# Minibinder design review: the Vgr OB-fold domain

The target is the Gp5/Type VI secretion system Vgr protein OB-fold domain-containing protein.

Target sequence: MSPQKTAAGGNPTKYYGKYRGLVINNIDPEQIGRIMAQVPDVLGEIPSSWAMPCVPSAGIQSGVFVVPPLGSQVWIEFEQGDPDYPIWTGGFWGIVGEVPVFAIAPPAIPPGVNICLQTPAQNMLLISDAPPTPVTGGIVMKSTTGAMIVVNDSGIYISNGKGAMITMVGPAVDVNLGALTAI

Starting binder: GRKREITEAELERNAAPVRAYLERLRAARRRAESRGDERSAYREAGPLELPADLSFPSRLRLRRRVEAQ

Predicted complex (target, then binder):
């Protein structure tokens, strides 16, 4: 699909609205969160200029720093329509297989809300309305190989995924399933 | 403000590595197609590397240069 032409009578062509992009470089030498993308509807296969991030907040020593992985789909806008000045303004998924697994795994059709931050290797932070268990529900931190901390209404559960555990359930603090218990 | 004119040398310094990257990406896409994981092509190709000395490259001109060979 081609953008609606906005240029007439010798005026430069301008590109307004959101365009789909695919991230092809996320190693910004200035380290301010810029990326380069393919923007097929404007630039074909060639890379964009460095696209400035549009993040929820950015100030001196403050803000949200997130850089999309290579091959991620992003929304690209152009400052005042100028194709040399792209901004990436968020990401999107094309199919369910791209969505962070921990955002959708429990349950298959959840009525609750999940807020998930996950990297491609599956390190993740999750805030979930799923029912509380020692491994899900509430607030969860989890590493790629299964080390985790779970904080919810049933207790606090710390596991390295290799047999070491510290749990707090009711008044009890247990190490390794009761090898050491403090009340 | 006004954009400075990109020189022919600057344009070619960008066009050559873009062509090389696109060749790597197309090869990676062909391999990824057999696996059913097309997004892996981008990770396999790695990030595009361009000379850092261009401040405001003319993207539509770059497109024409790359497409013309």
């Amino acid at each position: 699909m081609s953008p609606q032409k906005t240029a007439a009578g010798g005026n430069p062509t301008k590109y307004y609205g959101k365009y789909r992009g695919l991230v092809i470089n996320n190693i910004d030498p200035e380290q301010i969160g810029r990326i380069m993308a393919q923007v097929p509807d404007v630039l074909g296969e060639i890379p964009s200029s460095w696209a400035m991030p549009c993040v929820p907040s950015a100030g001196i020593q403050s803000g949200v720093f997130v850089v999309p992985p290579l091959g991620s789909q992003v929304w690209i806008e152009f400052e005042q329509g100028d194709p040399d000045y792209p901004i990436w303004t968020g990401g999107f998924w094309g199919i369910v297989g791209e969505v962070p697994v921990f955002a959708i795994a429990p349950p298959a059709i959840p009525p609750g809300v999940n807020i998930c931050l996950q990297t491609p290797a599956q390190n993740m932070l999750l805030i979930s309305d799923a029912p509380p268990t020692p491994v899900t529900g509430g607030i969860v931190m989890k590493s790629t190989t299964g080390a985790m901390i779970v904080v919810n209404d049933s207790g606090i559960y710390i596991s390295n995924g290799k047999g070491a555990m510290i749990t707090m359930v009711g008044p009890a603090v247990d190490v390794n399933l009761g090898a050491l218990t403090a009340i | 403000g006004r954009k400075r004119e990109i020189t022919e040398a600057e344009l070619e310094r960008n066009a050559a590595p873009v062509r090389a990257y696109l060749e790597r990406l197309r090869a990676a896409r062909r391999r990824a197609e057999s696996r059913g994981d097309e997004r892996s092509a981008y990770r396999e190709a790695g990030p595009l590397e361009l000379p850092a000395d261009l401040s405001f490259p003319s993207r539509l001109r770059l497109r024409r240069r790359v497409e013309a060979q």

Every structure and every effect on binding described here comes from computation, and none has been measured.

## 1. Leu25→Val + Leu62→Ala

The template, meaning the best design so far, is initially the starting binder. Its Leu25, in helix 1, only grazes target Gln38, while Leu62, in helix 3, rests against target Ile46.

The result is a large predicted loss, with no reliable binding pose, so the template stays. Alanine may be too short to cover Ile46, and valine, branched close to the backbone, suits a helix less well than leucine. Either could be responsible.

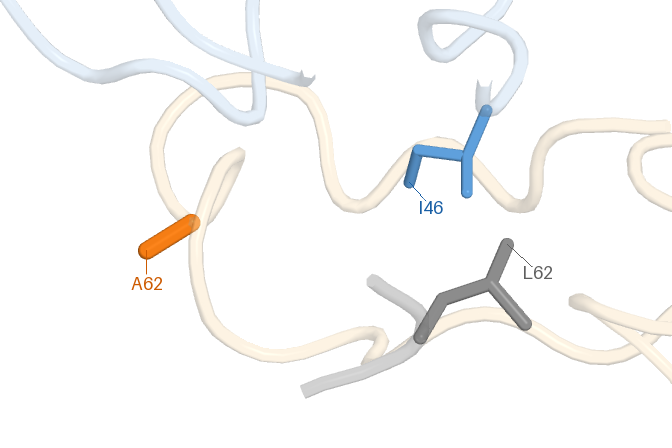
Leu62→Ala overlaid on the template pose near target Ile46, with the old side chain gray, the new one orange and target residues blue. Dashes in these pictures mark polar contacts in a single prediction; only those that persist from model to model count as bonds in the text.

## 2. Leu22→Pro + Arg43→Phe

Binder Leu22 lies in helix 1 against target Glu45. Arg43, in helix 2, makes marginal contact with target Leu70.

This mutant is predicted to be harmful and is dropped. Its placement on the target is uncertain. Proline lacks the backbone NH needed for helical hydrogen bonding and may distort helix 1, although the phenylalanine could also contribute.

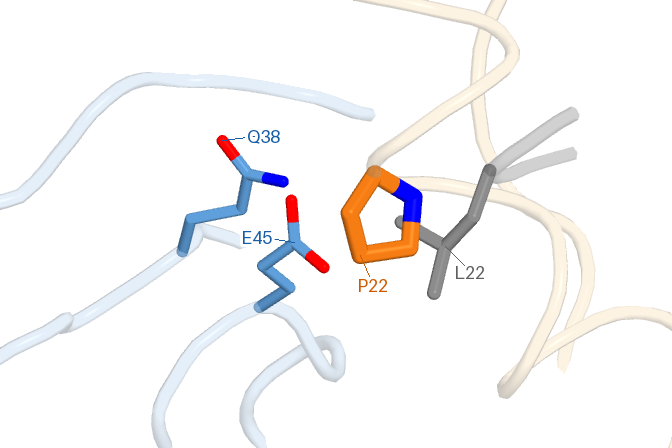
Leu22→Pro on the template pose, with target Gln38 and Glu45.

## 3. Leu22→Asn + Ser58→Tyr

Binder Leu22, which leans on target Glu45, changes together with Ser58, a helix 3 residue that just brushes target Asp84.

A large predicted loss rules out the pair, and no dependable pose emerges. Asparagine offers less nonpolar surface and favors helices less than leucine, while tyrosine may crowd the target's Asp84 loop.

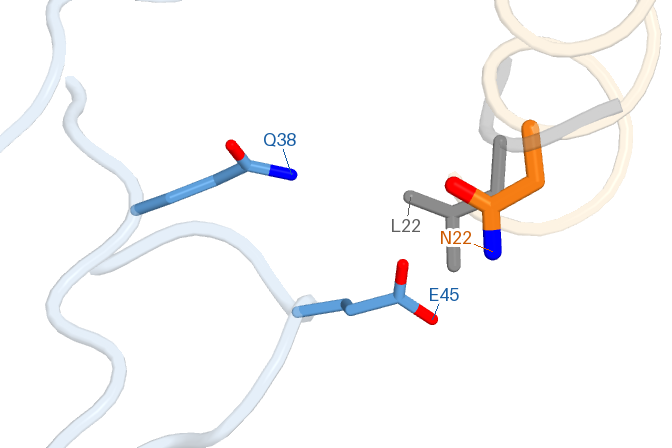
Leu22→Asn on the template pose, beside target Gln38 and Glu45.

## 4. Arg39→Tyr + Arg63→Tyr

In binder helix 2, Arg39 contacts target Leu22 and Gln73 and forms a salt bridge with Glu98. In helix 3, Arg63 lies along target Leu43 and Ile46 and hydrogen-bonds to the backbone of Val42.

The double substitution is predicted to be very harmful and is not kept. The model cannot place it with confidence. Rigid aromatic rings may fit poorly where flexible arginines followed the target's surface.

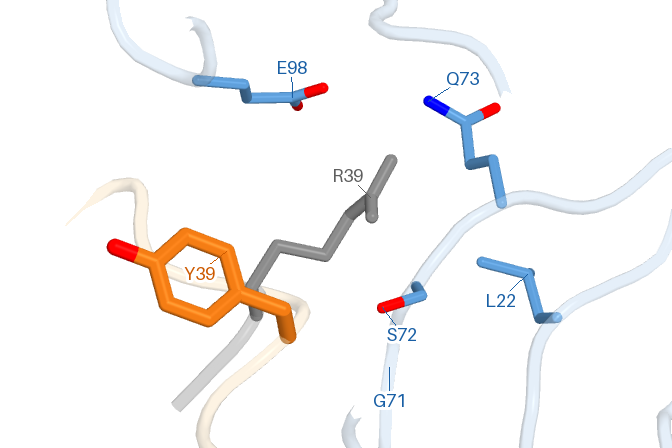
Arg39→Tyr on the template pose, with target Leu22, Gly71, Ser72, Gln73 and Glu98.

## 5. Leu48→Lys + Val66→Arg

Leu48, in the binder loop between helices 2 and 3, makes backbone hydrogen bonds to target Ile24 and Asn25 and touches target Pro47. Val66, in helix 3, contacts target Ile46.

The predicted loss is large, and the template stands. No trustworthy pose is available. Lysine could in principle keep the backbone bonds, so the likelier problem is placing charges against two nonpolar spots.

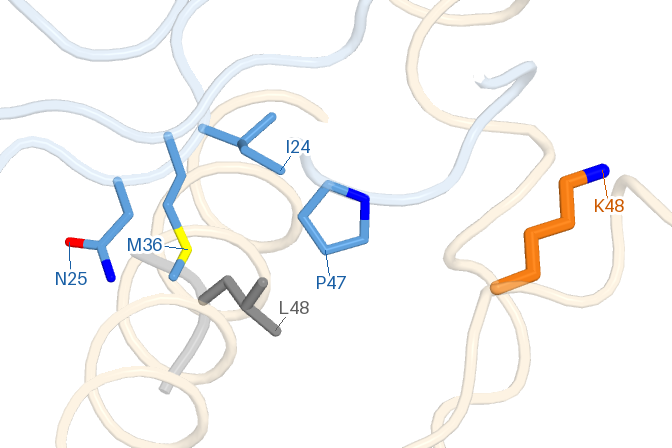
Leu48→Lys on the template pose, among target Ile24, Asn25, Met36 and Pro47.

## 6. Lys3→Arg + Phe56→His

Lys3, in the binder's N-terminal loop, forms salt bridges with target Asp82 and Asp84 and touches Tyr85. Phe56, in helix 3, has no consistent target partner.

These mutations are predicted to be harmless, but with no gain they are not carried forward. Arg3 retains both salt bridges and now rests on Asp84, while His56 picks up a contact with Tyr85. Preserving the charge and trading similar contacts probably explains the even result.

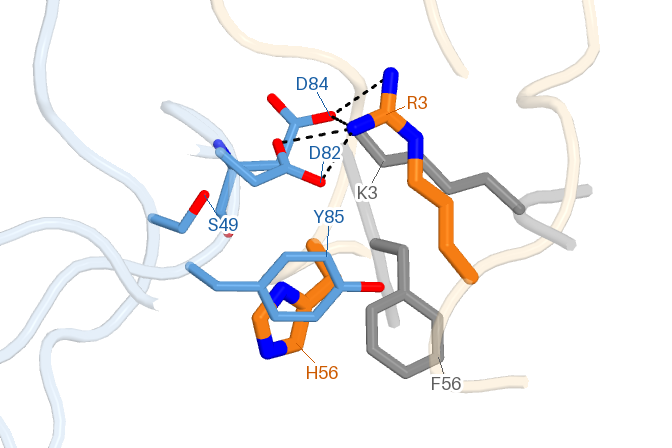
Lys3→Arg + Phe56→His, with target Ser49, Asp82, Asp84 and Tyr85.

## 7. Pro47→Glu + Leu62→Pro

Binder Pro47 sits in the loop after helix 2, against target Asn25, Ile27 and Leu70. Binder Leu62 covers target Ile46.

The mutant is rejected on a large predicted loss, and its binding mode is unresolved. Glutamate brings charge and flexibility to a largely nonpolar contact, and the new proline may bend helix 3.

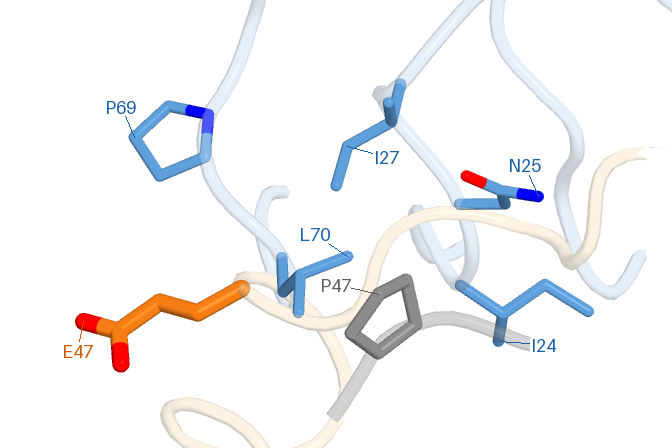
Pro47→Glu on the template pose, near target Ile24, Asn25, Ile27, Pro69 and Leu70.

## 8. Arg39→Tyr + Arg63→Val

Binder Arg39 reaches target Leu22, Gln73 and Glu98, and Arg63 meets target Val42, Leu43 and Ile46.

This combination is predicted to be strongly harmful, leaving the template in place. Again there is no credible pose. Tyr39 is shared with mutant 4 and is therefore a suspect, but valine may also be too short to span Leu43 and Ile46.

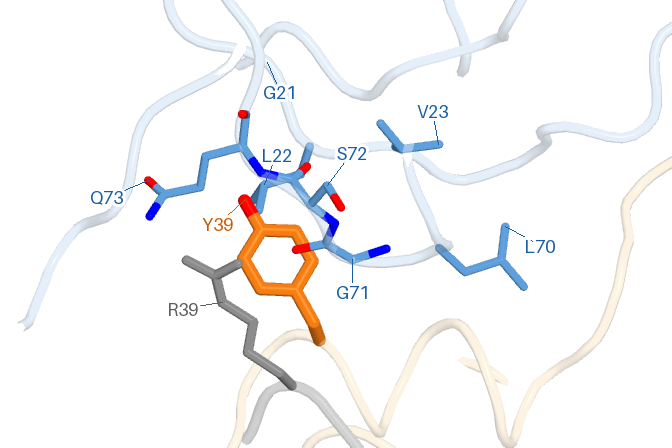
Arg39→Tyr on the template pose, with target Gly21, Leu22, Val23, Leu70, Gly71, Ser72 and Gln73.

## 9. Leu25→Ile + Arg59→Gly

Binder Leu25 skims target Gln38. Arg59, in helix 3, contacts target Leu43, Ser48 and Ser49. It hydrogen-bonds to Ser49 and the backbone of target Pro47, and its own backbone bonds to Asp84.

A large predicted loss follows, with no settled pose, and neither mutation is retained. Glycine removes a well-connected side chain and tends to loosen helices. That makes it the more plausible cause, though the isoleucine cannot be cleared.

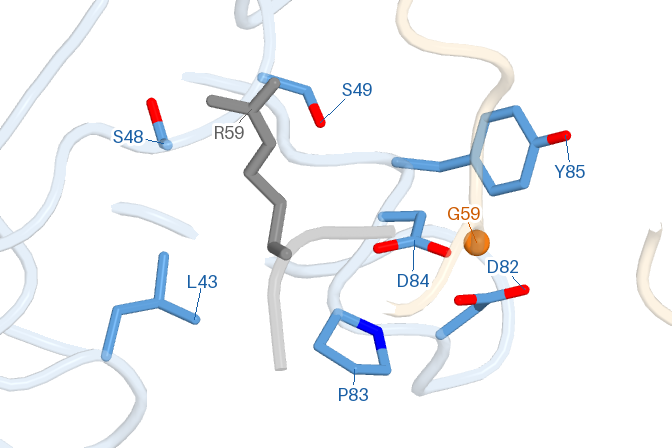
Arg59→Gly on the template pose, with target Leu43, Ser48, Ser49, Asp82, Pro83, Asp84 and Tyr85.

## 10. Arg26→Ile + Leu50→Met

Arg26, in binder helix 1, forms a salt bridge with target Glu45. Leu50, in the binder's central loop, sits against target Met36.

The pair is predicted to be highly harmful and is discarded. Its position on the target is unclear. Isoleucine cannot pair with the charge on Glu45, which seems a greater disturbance than exchanging leucine for the similarly nonpolar methionine.

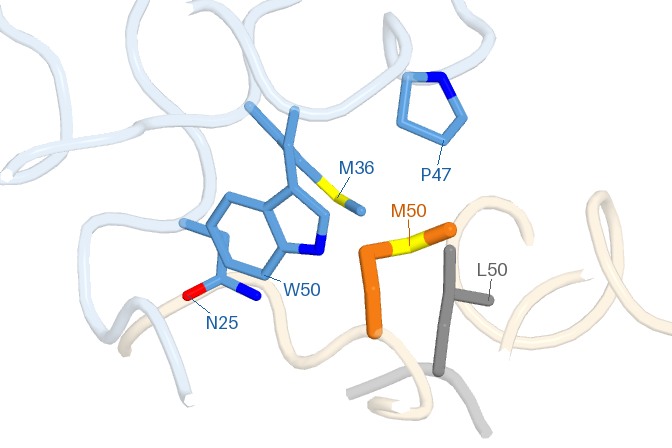
Leu50→Met on the template pose, near target Asn25, Met36, Pro47 and Trp50.

## 11. Arg39→Asp + Leu62→Lys

Binder Arg39 pairs with target Glu98 beside Leu22 and Gln73, while binder Leu62 lies on target Ile46.

The template survives, because this mutant shows a large predicted loss. No convincing complex is modelled. Aspartate could be repelled by Glu98, and lysine puts a charge beside the nonpolar Ile46.

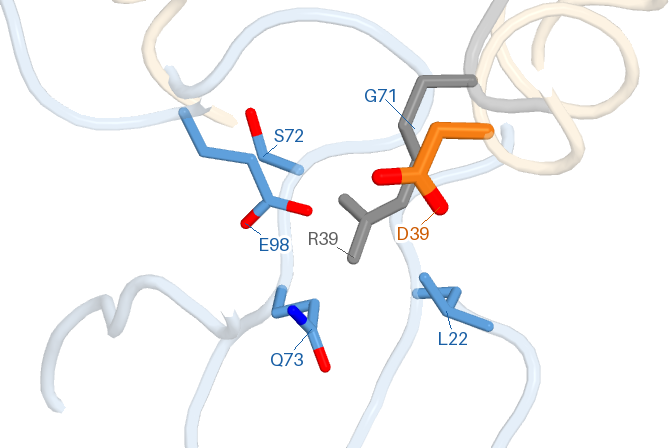
Arg39→Asp on the template pose, with target Leu22, Gly71, Ser72, Gln73 and Glu98.

## 12. Leu25→Glu + Tyr42→Arg

Binder Leu25 has only a glancing contact with target Gln38. Tyr42, in helix 2, nestles against target Leu22, Ile24, Leu70 and Gly71 and hydrogen-bonds to Gln38.

The changes are predicted to be very harmful and are set aside, with no reliable pose. Tyrosine suits this patch by combining a broad nonpolar ring with a polar tip, which arginine probably imitates poorly. Glu25 may also disturb the binder's own packing.

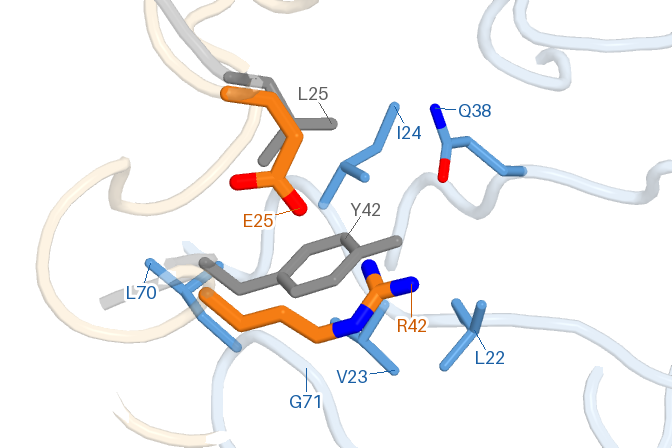
Tyr42→Arg + Leu25→Glu on the template pose, with target Leu22, Val23, Ile24, Gln38, Leu70 and Gly71.

## 13. Arg2→Glu + Arg63→Leu

Arg2, near the binder's N-terminus, makes no lasting target contact. Arg63 lies over target Leu43 and Ile46 and bonds to the Val42 backbone.

This mutant gives a predicted gain and becomes the template. Leu63 gives up the hydrogen bond but keeps both nonpolar contacts, and Glu2 has no steady partner. In the binder's central loop, Leu48 gains contact with target Ile24, Leu50 with target Pro47, and Ala52 with target Trp50. Binder Lys3 loses both salt bridges and its contact with target Tyr85.

Leucine plausibly matches the Leu43 and Ile46 patch better than a charged residue does. The charge reversal at position 2 could still act indirectly, so neither mutation earns sole credit.

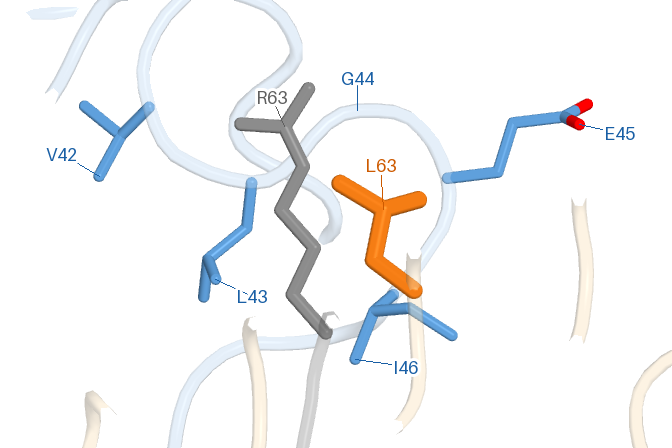
Arg63→Leu, with target Val42, Leu43, Gly44, Glu45 and Ile46.

## 14. Leu22→His + Arg39→Ile

In the new template, binder Leu22 still touches target Glu45. Arg39 contacts target Leu22, hydrogen-bonds to Gln73 and pairs with Glu98.

The outcome is a large predicted loss, so both mutations are dropped. The pose is uncertain. Isoleucine offers no polar group to Gln73 or Glu98, and histidine may pack less well than leucine in helix 1.

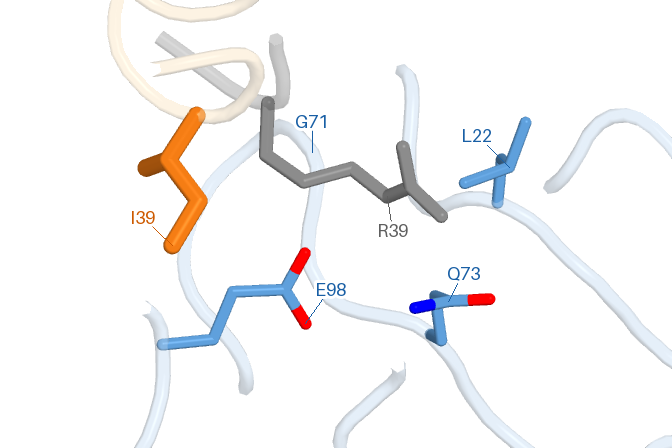
Arg39→Ile, with target Leu22, Gly71, Gln73 and Glu98.

## 15. Leu22→Asp + Arg39→Glu

Binder Leu22 borders target Glu45, and binder Arg39 engages target Leu22, Gln73 and Glu98.

Introducing these two acids is predicted to be severely harmful, and the template is unchanged. No dependable pose results. Each mutation puts a negative charge near a target glutamate, making repulsion a reasonable explanation at either site.

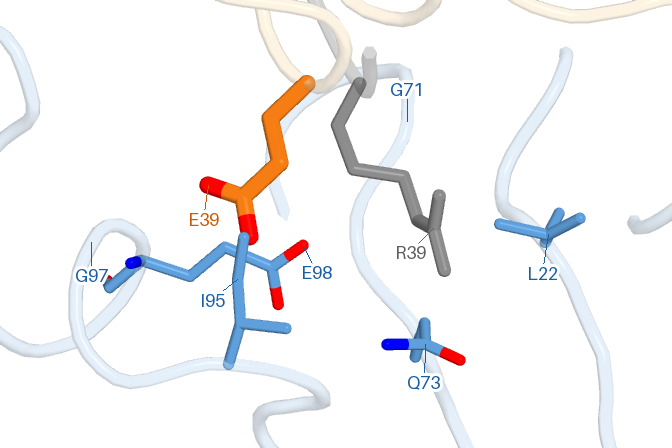
Arg39→Glu on the template pose, with target Leu22, Gly71, Gln73, Ile95, Gly97 and Glu98.

## 16. Arg39→Tyr + Leu63→Ile

Binder Arg39 bonds to target Gln73 and Glu98 next to Leu22, and Leu63 covers target Leu43 and Ile46.

The predicted loss is large, and the mutant, which cannot be placed reliably, is abandoned. Tyr39 has now accompanied losses with three different residues at position 63, even this conservative one. That suggests the ring fits badly, although it is never tested alone.

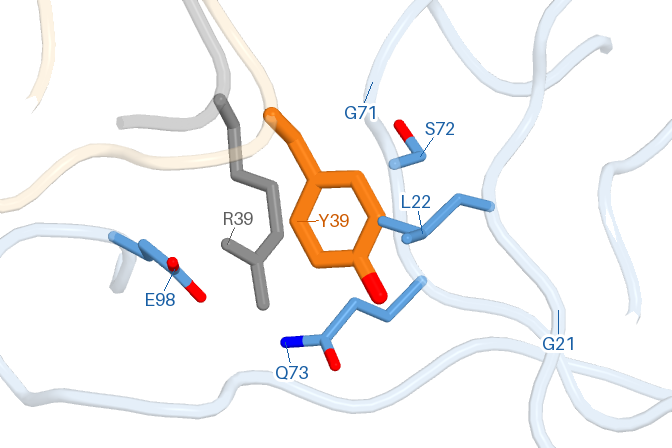
Arg39→Tyr on the template pose, beside target Gly21, Leu22, Gly71, Ser72, Gln73 and Glu98.

## 17. Arg39→Gln + Ala52→Gly

Binder Arg39 contacts target Leu22, Gln73 and Glu98. Ala52, in the central loop, rests against target Trp50.

The pair is predicted to be very helpful and becomes the template. Gln39 touches target Gly71 and hydrogen-bonds to Glu98, while Gly52 forms a backbone-to-backbone hydrogen bond with Trp50. Binder Lys3 gains a contact with target Ser49 and a bond to the Asp84 backbone, and Val66 leaves target Ile46.

The salt bridge at position 39 thus appears dispensable. Glutamine is flexible and can donate a hydrogen bond, a combination that tyrosine, isoleucine and the two acids lack. Removing the methyl group at position 52 may let the loop approach Trp50 more closely. The two contributions cannot be separated.

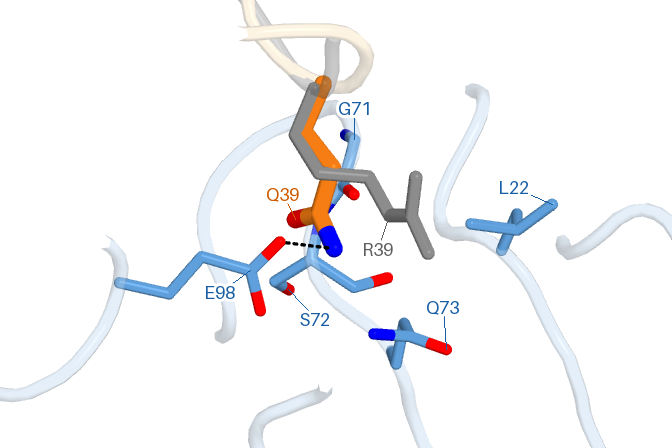
Arg39→Gln, with target Leu22, Gly71, Ser72, Gln73 and Glu98.

## The best design and what the target favors

Mutant 17 is the best design, carrying Arg2→Glu + Arg39→Gln + Ala52→Gly + Arg63→Leu. It shows a large predicted gain over the start, and its interface is modelled with confidence.

Final binder: GEKREITEAELERNAAPVRAYLERLRAARRRAESRGDEQSAYREAGPLELPGDLSFPSRLRLLRRVEAQ

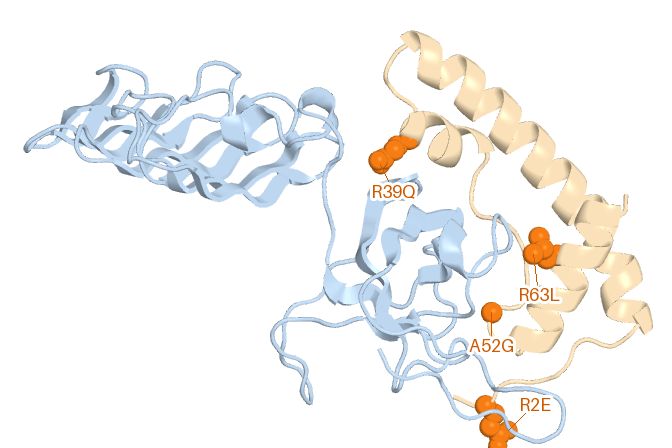
The final complex, with the target pale blue, the binder pale orange and side chains that differ from the start as orange spheres.

The predictions favor nonpolar coverage of two target regions. Around target Leu22, Ile24, Ile27, Met36 and Leu70, the binder uses Tyr21, Tyr42, Pro47, Leu48 and Leu50. Around target Leu43 and Ile46, it uses leucines 60, 62 and 63, joined by Phe56, which now also reaches target Tyr15, Val42 and Pro83.

Polar contacts complete the modelled interface. The binder's central loop makes backbone bonds to target Ile24, Asn25 and Trp50, with glycine favored at position 52. Binder Arg26 pairs with target Glu45, next to binder Leu22, and Arg59 now pairs with target Asp84. Position 39 does best with a flexible, neutral hydrogen-bond donor facing target Glu98.

Because all mutations come in pairs, the cautions about individual positions are inferences. The predictions argue against acids facing target Glu45 or Glu98, tyrosine or isoleucine at binder position 39, and proline or glycine at helical contact sites. They also discourage replacing binder Leu22, stripping away Arg26 or Arg59, and introducing charges at binder positions 42, 47, 48 and 62.